The starting design is a nanobody set against the carrier domain of the nonribosomal peptide synthetase vlms from Lecanicillium sp. All structures and binding effects described here come from computation, not from experiment.

Target sequence: SSMSTVEQELRQIWSKVLDVPLRSVTYSANFFSLGGDSITAMQVVSACRARGIIVTVRKVLDCQTIPQLALAAESQA

Starting nanobody: QVQLQESGGGLVQAGGSLRLSCAAAGRTESIDDIGWFRQAPGKEREFVGTMLLEDGEPYYADSVKGRFIISRDNAKNTVYLQMNSLKPEDTAVYYCAAFPWGGSMDDFATYWGQGTQVTVSS

Computed backbone of the complex, before any changes:
């Protein structure tokens, strides 16, 4: 019922890396529509690693919403 | 706090090979995550490939997949870009960028090298 820990951390990471308000990073928000690109994708990967969340650049670019990326991160564990 | 220096660029005929190096200074031990980018005249900077420090398989842009190979030498604090089967469209200034591991949300700075010119003649 509640947002997972990984989803919560990803929202915070996207908000900081993309320089958008946290409320703008909704479950349906699209990484590229929020201004994401390959550079910010690398920054997301690095910020995730600092939090113990392992994702690849491919997954950040392919999984365009928070729930999609969170699922990809969990399935790689 | 990280200074990156690319080297190894030059002029090469189409079909040839070059190996670029990205050496880090300022941080003492290793480069966490390194991305290679390039910028051709009149174009935006584009992603070439990356090598993540942990569990990462190198990831490449489609335009270079199968021709470029990223490797690293942690003892020398250096990441390499081996460029094979070069084409004139690979002509660009090549940059490496470091995405340092940080322990906080505010520690996600990107550090860029000065770039090295690669020119592929037909």
């Amino acid at each position: 019922s509640s947002m997972s820990t990984v989803e919560q951390e990803l929202r915070q990471i996207w908000s900081k890396v993309l320089d958008v308000p946290l409320r703008s990073v909704t479950y349906s928000a699209n990484f590229f529509s929020l201004g994401g690109d390959s550079i910010t994708a690398m920054q997301v990967v690095s910020a995730c690693r600092a939090r113990g969340i392992i994702v690849t650049v491919r997954k950040v670019l392919d999984c365009q919403t928070i729930p999609q990326l969170a699922l990809a991160a969990e399935s790689q564990a | 706090q990280v200074q990156l220096q690319e080297s190894g660029g030059g002029l090469v005929q189409a079909g040839g090979s070059l190996r670029l190096s990205c050496a880090a200074a300022g941080r003492t031990e290793s480069i966490d995550d390194i991305g290679w980018f390039r910028q051709a005249p009149g174009k935006e900077r584009e992603f070439v490939g990356t090598m993540l420090l942990e569990d990462g398989e190198p990831y490449y842009a489609d335009s270079v997949k199968g021709r470029f190979i990223i490797s690293r030498d942690n003892a020398k604090n250096t990441v390499y870009l081996q460029m094979n089967s070069l084409k004139p469209e690979d002509t660009a200034v090549y940059y490496c960028a470091a995405f340092p591991w940080g322990g906080s949300m505010d520690d996600f700075a990107t550090y860029w090298g000065q770039g090295t010119q690669v020119t592929v003649s037909s």

Numbering runs sequentially along each chain, without an antibody scheme, and residues belong to the nanobody unless assigned to the target.

The nanobody covers a largely helical surface. Framework residues F37 and W112 rest on target I39, and F47 on target S38. In CDR2, T50, L52 and Y59 lie across target M42, V45, V57 and R58. In CDR3, F99 meets target M42 and Q43, W101 meets target A50, and M105 reaches target Q12, I13 and R51. Salt bridges join D33 to target R49 and D106 to target K16.

## Design 1: F99M and W101Y

Both substitutions lie in CDR3, where F99 packs on target M42 and Q43, with a backbone hydrogen bond to target S46, and W101 covers target A50. Predicted affinity falls sharply. The variant cannot be placed reliably. Both side chains shrink, which may weaken packing, but their effects cannot be separated.

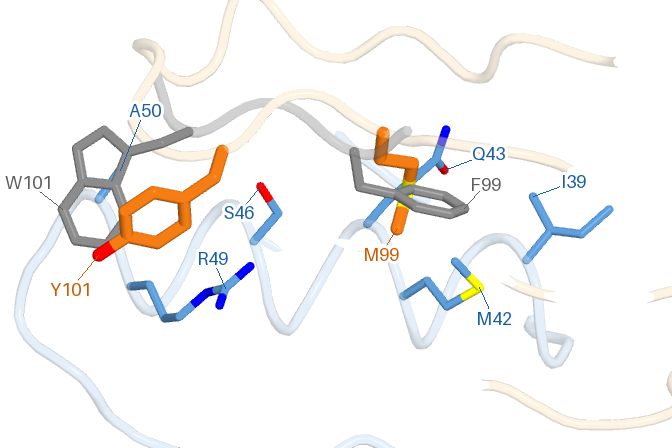
F99M and W101Y near target M42, Q43, S46 and A50, with old side chains gray, new ones orange and target residues blue. In every panel, a dashed line is a polar contact in that particular model; only those that persist from model to model count as bonds in the text.

## Design 2: F99I

Isoleucine alone replaces the ring lying on target M42 and Q43. The predicted effect is strongly negative. No dependable pose emerges; with these neighbors, a shorter, branched side chain may leave space unfilled.

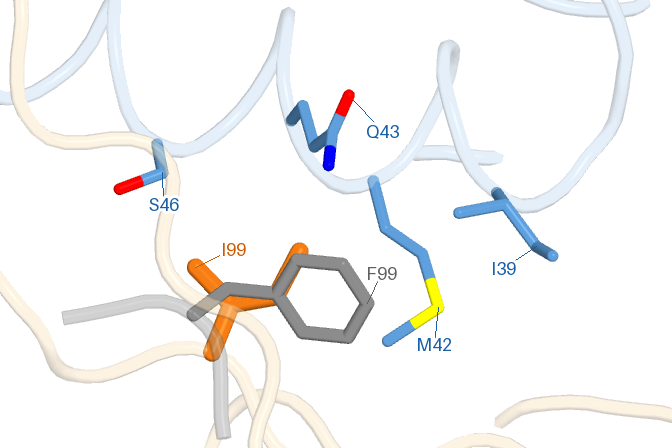
F99I beside target I39, M42, Q43 and S46.

## Design 3: F99D

The same ring over target M42 and Q43 becomes aspartate. This design is far inferior by the score. Its placement is uncertain, but burying a charge against methionine is probably costly.

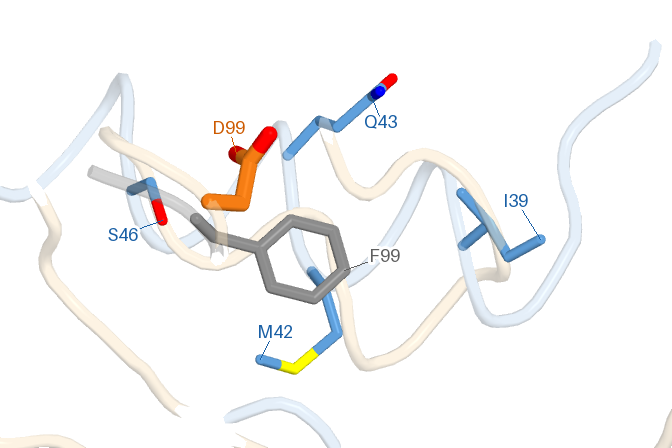
F99D, laid onto the earlier design's pose, with target I39, M42, Q43 and S46.

## Design 4: G35V

G35 in CDR1 only grazes target M42. With valine there, predicted affinity is essentially unchanged. V35 packs on the methionine and E54 reaches target T56, while T50 loses target M42 and F47 loses target S38. Gains and losses may cancel.

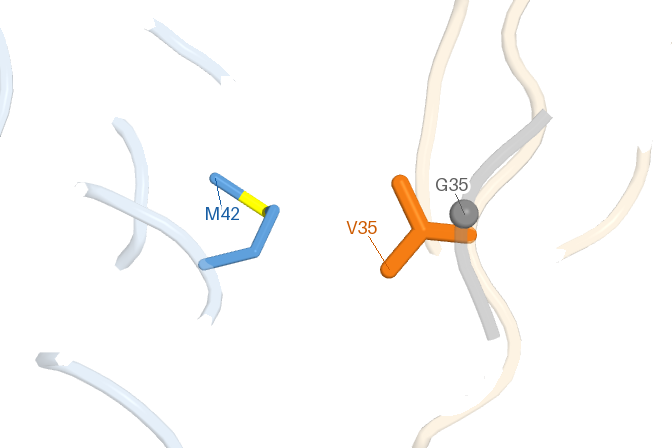
G35V next to target M42.

## Design 5: G103S

Serine replaces a CDR3 glycine that brushes target A50 and R51. The predicted effect is neutral. S103 makes no lasting target contact, so it seems to add little.

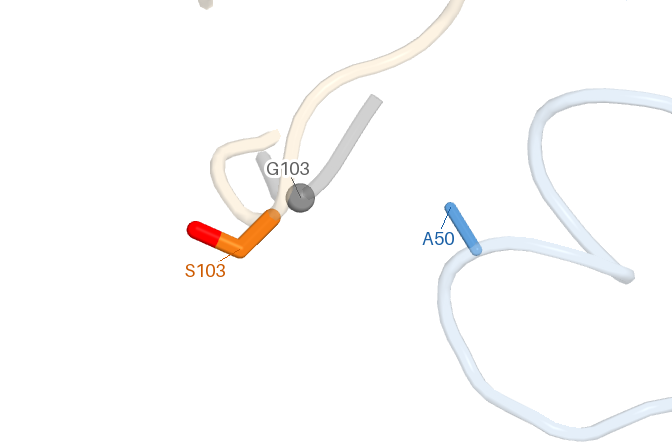
G103S near target A50.

## Design 6: F99L

Leucine takes the place of the phenylalanine on target M42 and Q43. The substitution is expected to reduce affinity. The pose is unresolved, and the result suggests that hydrophobicity alone does not replace the ring in this background.

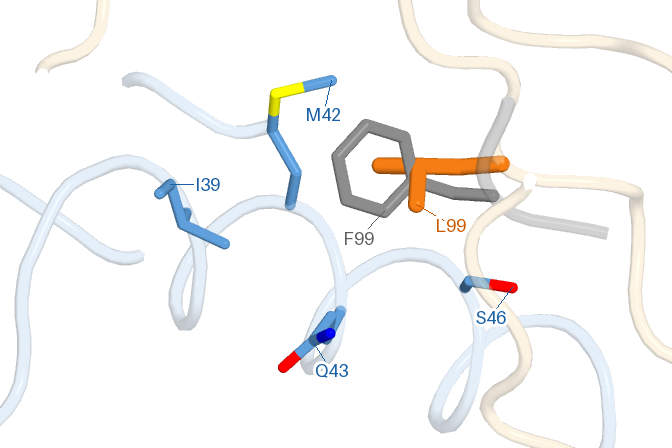
F99L with target I39, M42, Q43 and S46.

## Design 7: I34F and S104R

I34 in CDR1 lightly touches target M42, and S104 in CDR3 lightly touches target R51. Together the substitutions are expected to hurt. With no reliable pose, either could be responsible: phenylalanine may crowd the nanobody's core, and arginine may repel target R51.

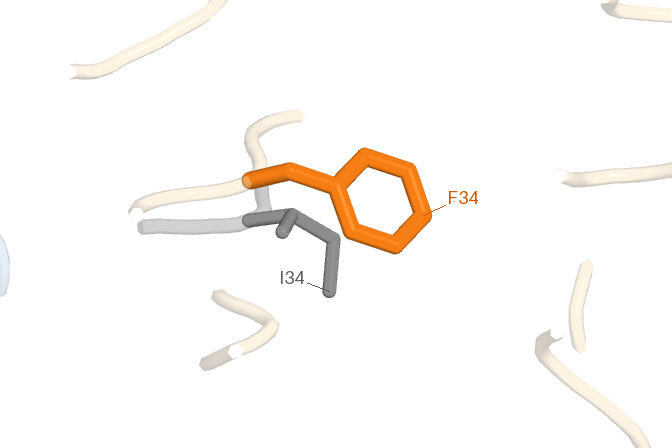
I34F, with no target residue close enough to be drawn.

## Design 8: T50L

Leucine replaces T50 of CDR2, which sits against target M42 and V57. Predicted affinity falls steeply. The complex is not modelled with confidence; the space may be too tight for leucine.

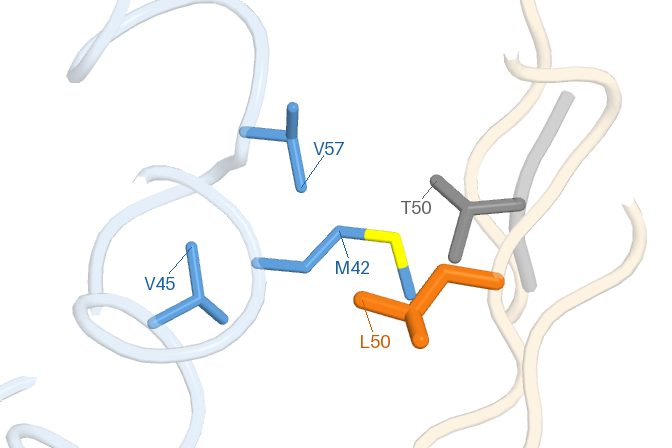
T50L among target M42, V45 and V57.

## Design 9: E54D

This substitution shortens a CDR2 glutamate that skims target R49 and I54. The design is about level by the score. D54 keeps the charge and the same faint contacts, consistent with a peripheral position.

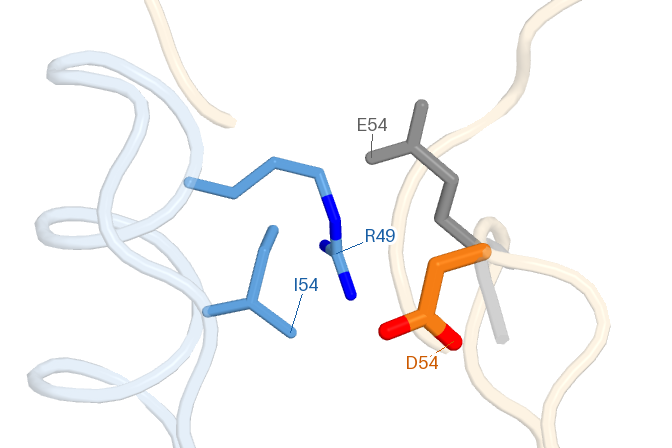
E54D near target R49 and I54.

## Design 10: T50I

Isoleucine replaces the threonine on target M42 and V57, retaining its branching. The predicted effect is negative. No trustworthy pose results. As with leucine, added bulk or the missing hydroxyl could be the cause.

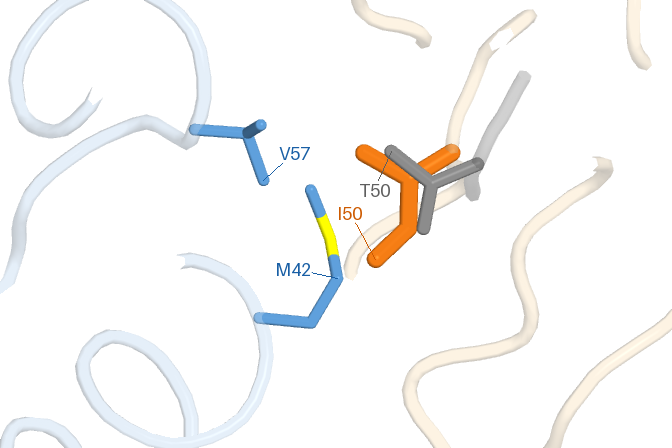
T50I beside target M42 and V57.

## Design 11: E54W

Tryptophan replaces the glutamate lying loosely by target R49 and I54. Predicted affinity holds roughly steady. W54 packs on both, and D32 gains a salt bridge to target R49; these contacts do not explain the lack of benefit. The starting nanobody remains the best design so far.

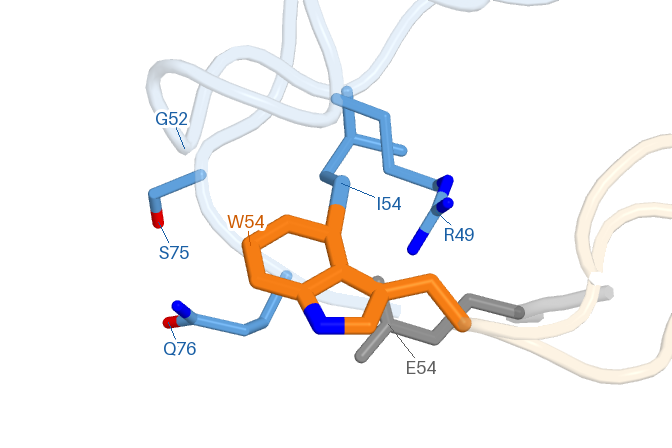
E54W with target R49, G52, I54, S75 and Q76.

## Design 12: L52D

Aspartate replaces L52 of CDR2, which packs on target V45. The substitution is expected to enhance affinity. D52 lies against target T56 and V57 and hydrogen bonds to the backbone of target V57 and R58. E54 gains contact with target T56, while D33 loses its salt bridge to target R49. Pairing a carboxylate with exposed backbone amides plausibly outweighs that loss. L52D is carried forward.

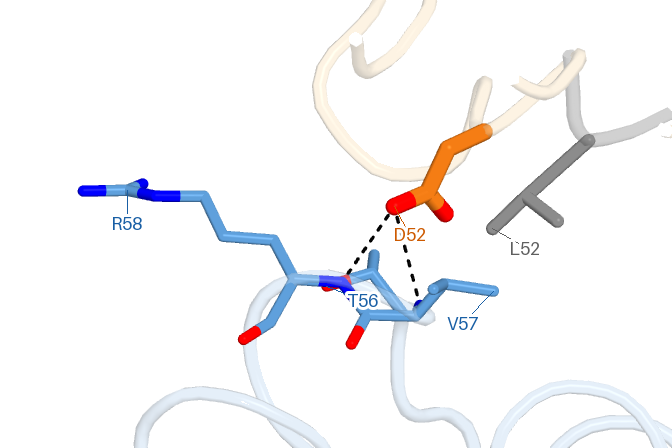
L52D with target T56, V57 and R58, the old binder laid onto the new pose.

## Design 13: D33L and F99I

In the best design so far, D33 of CDR1 only grazes target M42 and R49, while F99 packs on target I39, M42 and Q43 and bonds through its backbone to target S46. With both substitutions, predicted affinity rises.

L33 packs on target M42 and S46, and I99 retains target M42 and Q43. D32 now hydrogen bonds to target S46 and forms a salt bridge with target R49. D52 and E54 leave target T56, and D52 loses its bond to the target V57 backbone. F99I alone was strongly unfavorable in the starting design, so its effect appears to depend on context. L33 may supply packing that the smaller residue lacks, although L52D is also present and neither new substitution is isolated here. Both are kept.

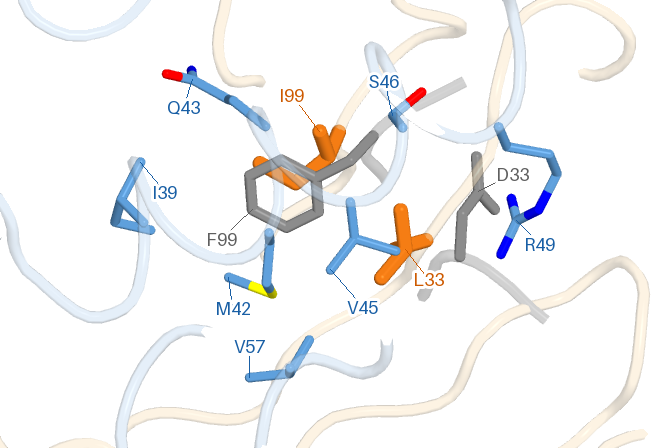
D33L and F99I around target I39, M42, Q43, V45, S46, R49 and V57.

## Design 14: Y59W

Tryptophan replaces Y59 of CDR2, which lies across target V57, R58 and L61. The design is far inferior by the score. W59 meets the same residues, but L33 loses target S46 and E54 loses target R49. The larger ring may shift the nanobody on the surface.

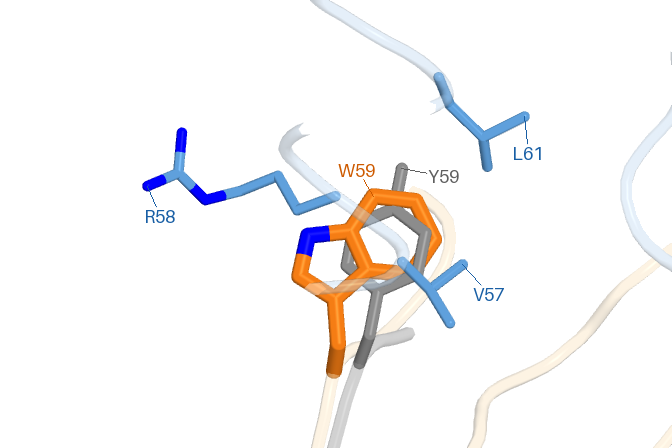
Y59W against target V57, R58 and L61.

## Design 15: G35I and G103E

G35 has marginal contact with target M42, and the G103 backbone now hydrogen bonds to target R51. The pair is expected to hurt greatly. I35 packs on target M42, but E103 loses the hydrogen bond and only brushes target A50. L33 and G102 also disengage from target S46, and E54 from target R49. Crowding at position 35 or a distorted CDR3 could each account for this.

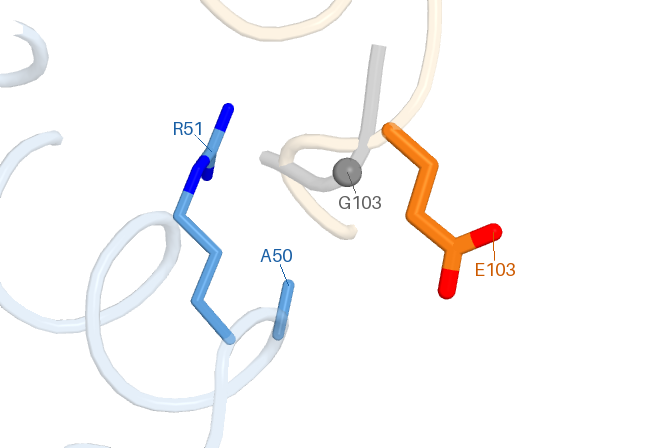
G103E near target A50 and R51.

## Design 16: G102R

Arginine replaces G102 in CDR3, whose backbone hydrogen bonds to target S46 and R51. Predicted affinity barely moves. R102 gives up those bonds and packs on target S46, perhaps an even exchange.

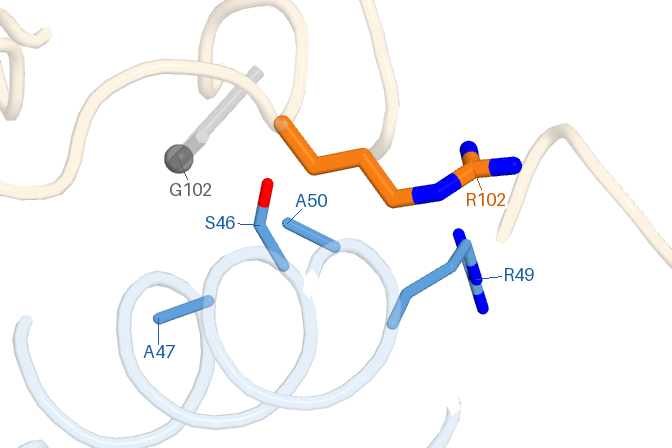
G102R with target S46, A47, R49 and A50.

## Design 17: G102F

The same glycine, bonded to target S46 and R51, becomes phenylalanine. The predicted effect is neutral. F102 keeps the bond to target S46 and packs on target S46 and A47, but the bond to target R51 goes, as does L33's contact with target S46. The position seems to accept bulk without profiting from it.

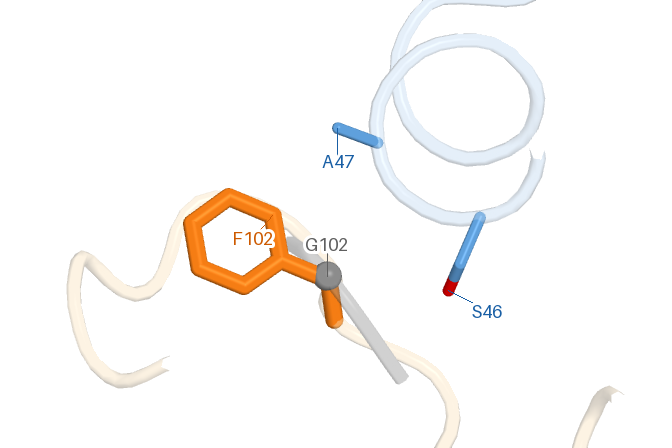
F102, from the substitution G102F, beside target S46 and A47.

## Design 18: Y59N

Asparagine replaces the tyrosine spanning target V57, R58 and L61. The substitution is expected to reduce affinity greatly. No convincing pose is found; a small polar side chain probably cannot cover this largely nonpolar patch.

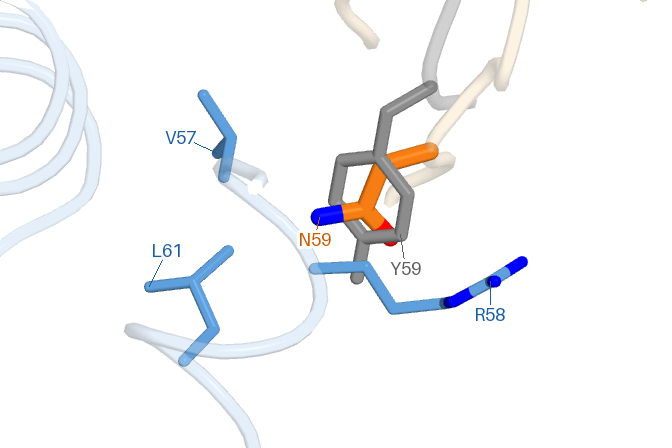
Y59N near target V57, R58 and L61.

## Design 19: Y59F

This substitution removes only the hydroxyl from the ring on target V57, R58 and L61. The design is superior by the score. F59 keeps all those partners, while L33 loses target S46 and T50 loses target M42, so the contacts do not explain the gain. A ring of the same size with no hydroxyl to desolvate may suit the patch better. Y59F is retained.

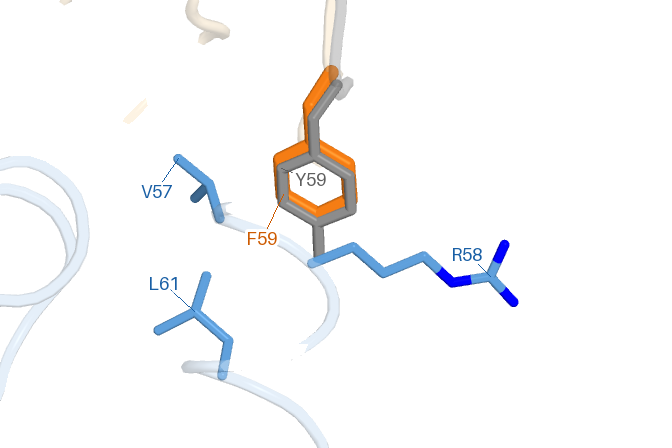
Y59F against target V57, R58 and L61.

## The resulting design

The best design overall carries D33L, L52D, F99I and Y59F. It is far superior to the start by the score, and its interface is predicted with moderate confidence.

Final nanobody: QVQLQESGGGLVQAGGSLRLSCAAAGRTESIDLIGWFRQAPGKEREFVGTMDLEDGEPFYADSVKGRFIISRDNAKNTVYLQMNSLKPEDTAVYYCAAIPWGGSMDDFATYWGQGTQVTVSS

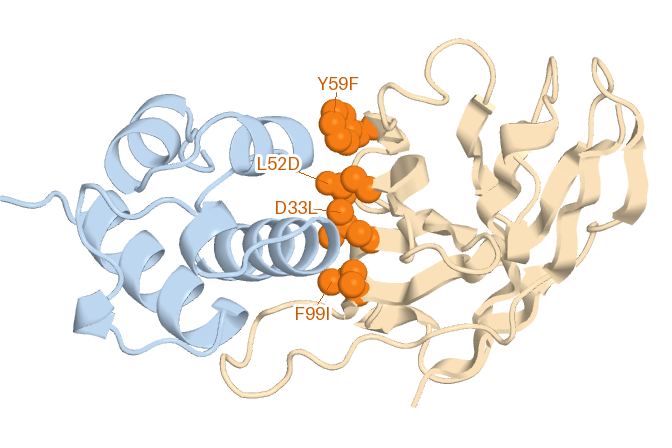
The final complex, with the target pale blue, the nanobody pale orange and side chains that differ from the start as orange spheres.

## What the target wants from a binder

The predictions favor nonpolar cover over target I39, M42 and V45, supplied by L33, F37, I99 and W112. Isoleucine at position 99 is favored only in the company of L33 and D52; in the starting background, phenylalanine outperforms every replacement tried. On target V57, R58 and L61, a phenylalanine at position 59 is preferred, with threonine at position 50 alongside.

Acidic side chains suit the area around target R49, which forms salt bridges with both D32 and D52 in the final model. CDR3 contributes backbone hydrogen bonds from P100, G102 and G103 to target S46 or R51, and a hydrogen bond from T110 to target Q43. W101, M105 and F108 add packing on target A50, I13 and V17, respectively. These last three contacts are retained features, not individually tested requirements.

The predictions argue against leucine or isoleucine at position 50, aspartate at 99, tryptophan or asparagine at 59, and the pairs I34F with S104R and G35I with G103E. Added packing at positions 35, 54 and 102 brings no predicted gain.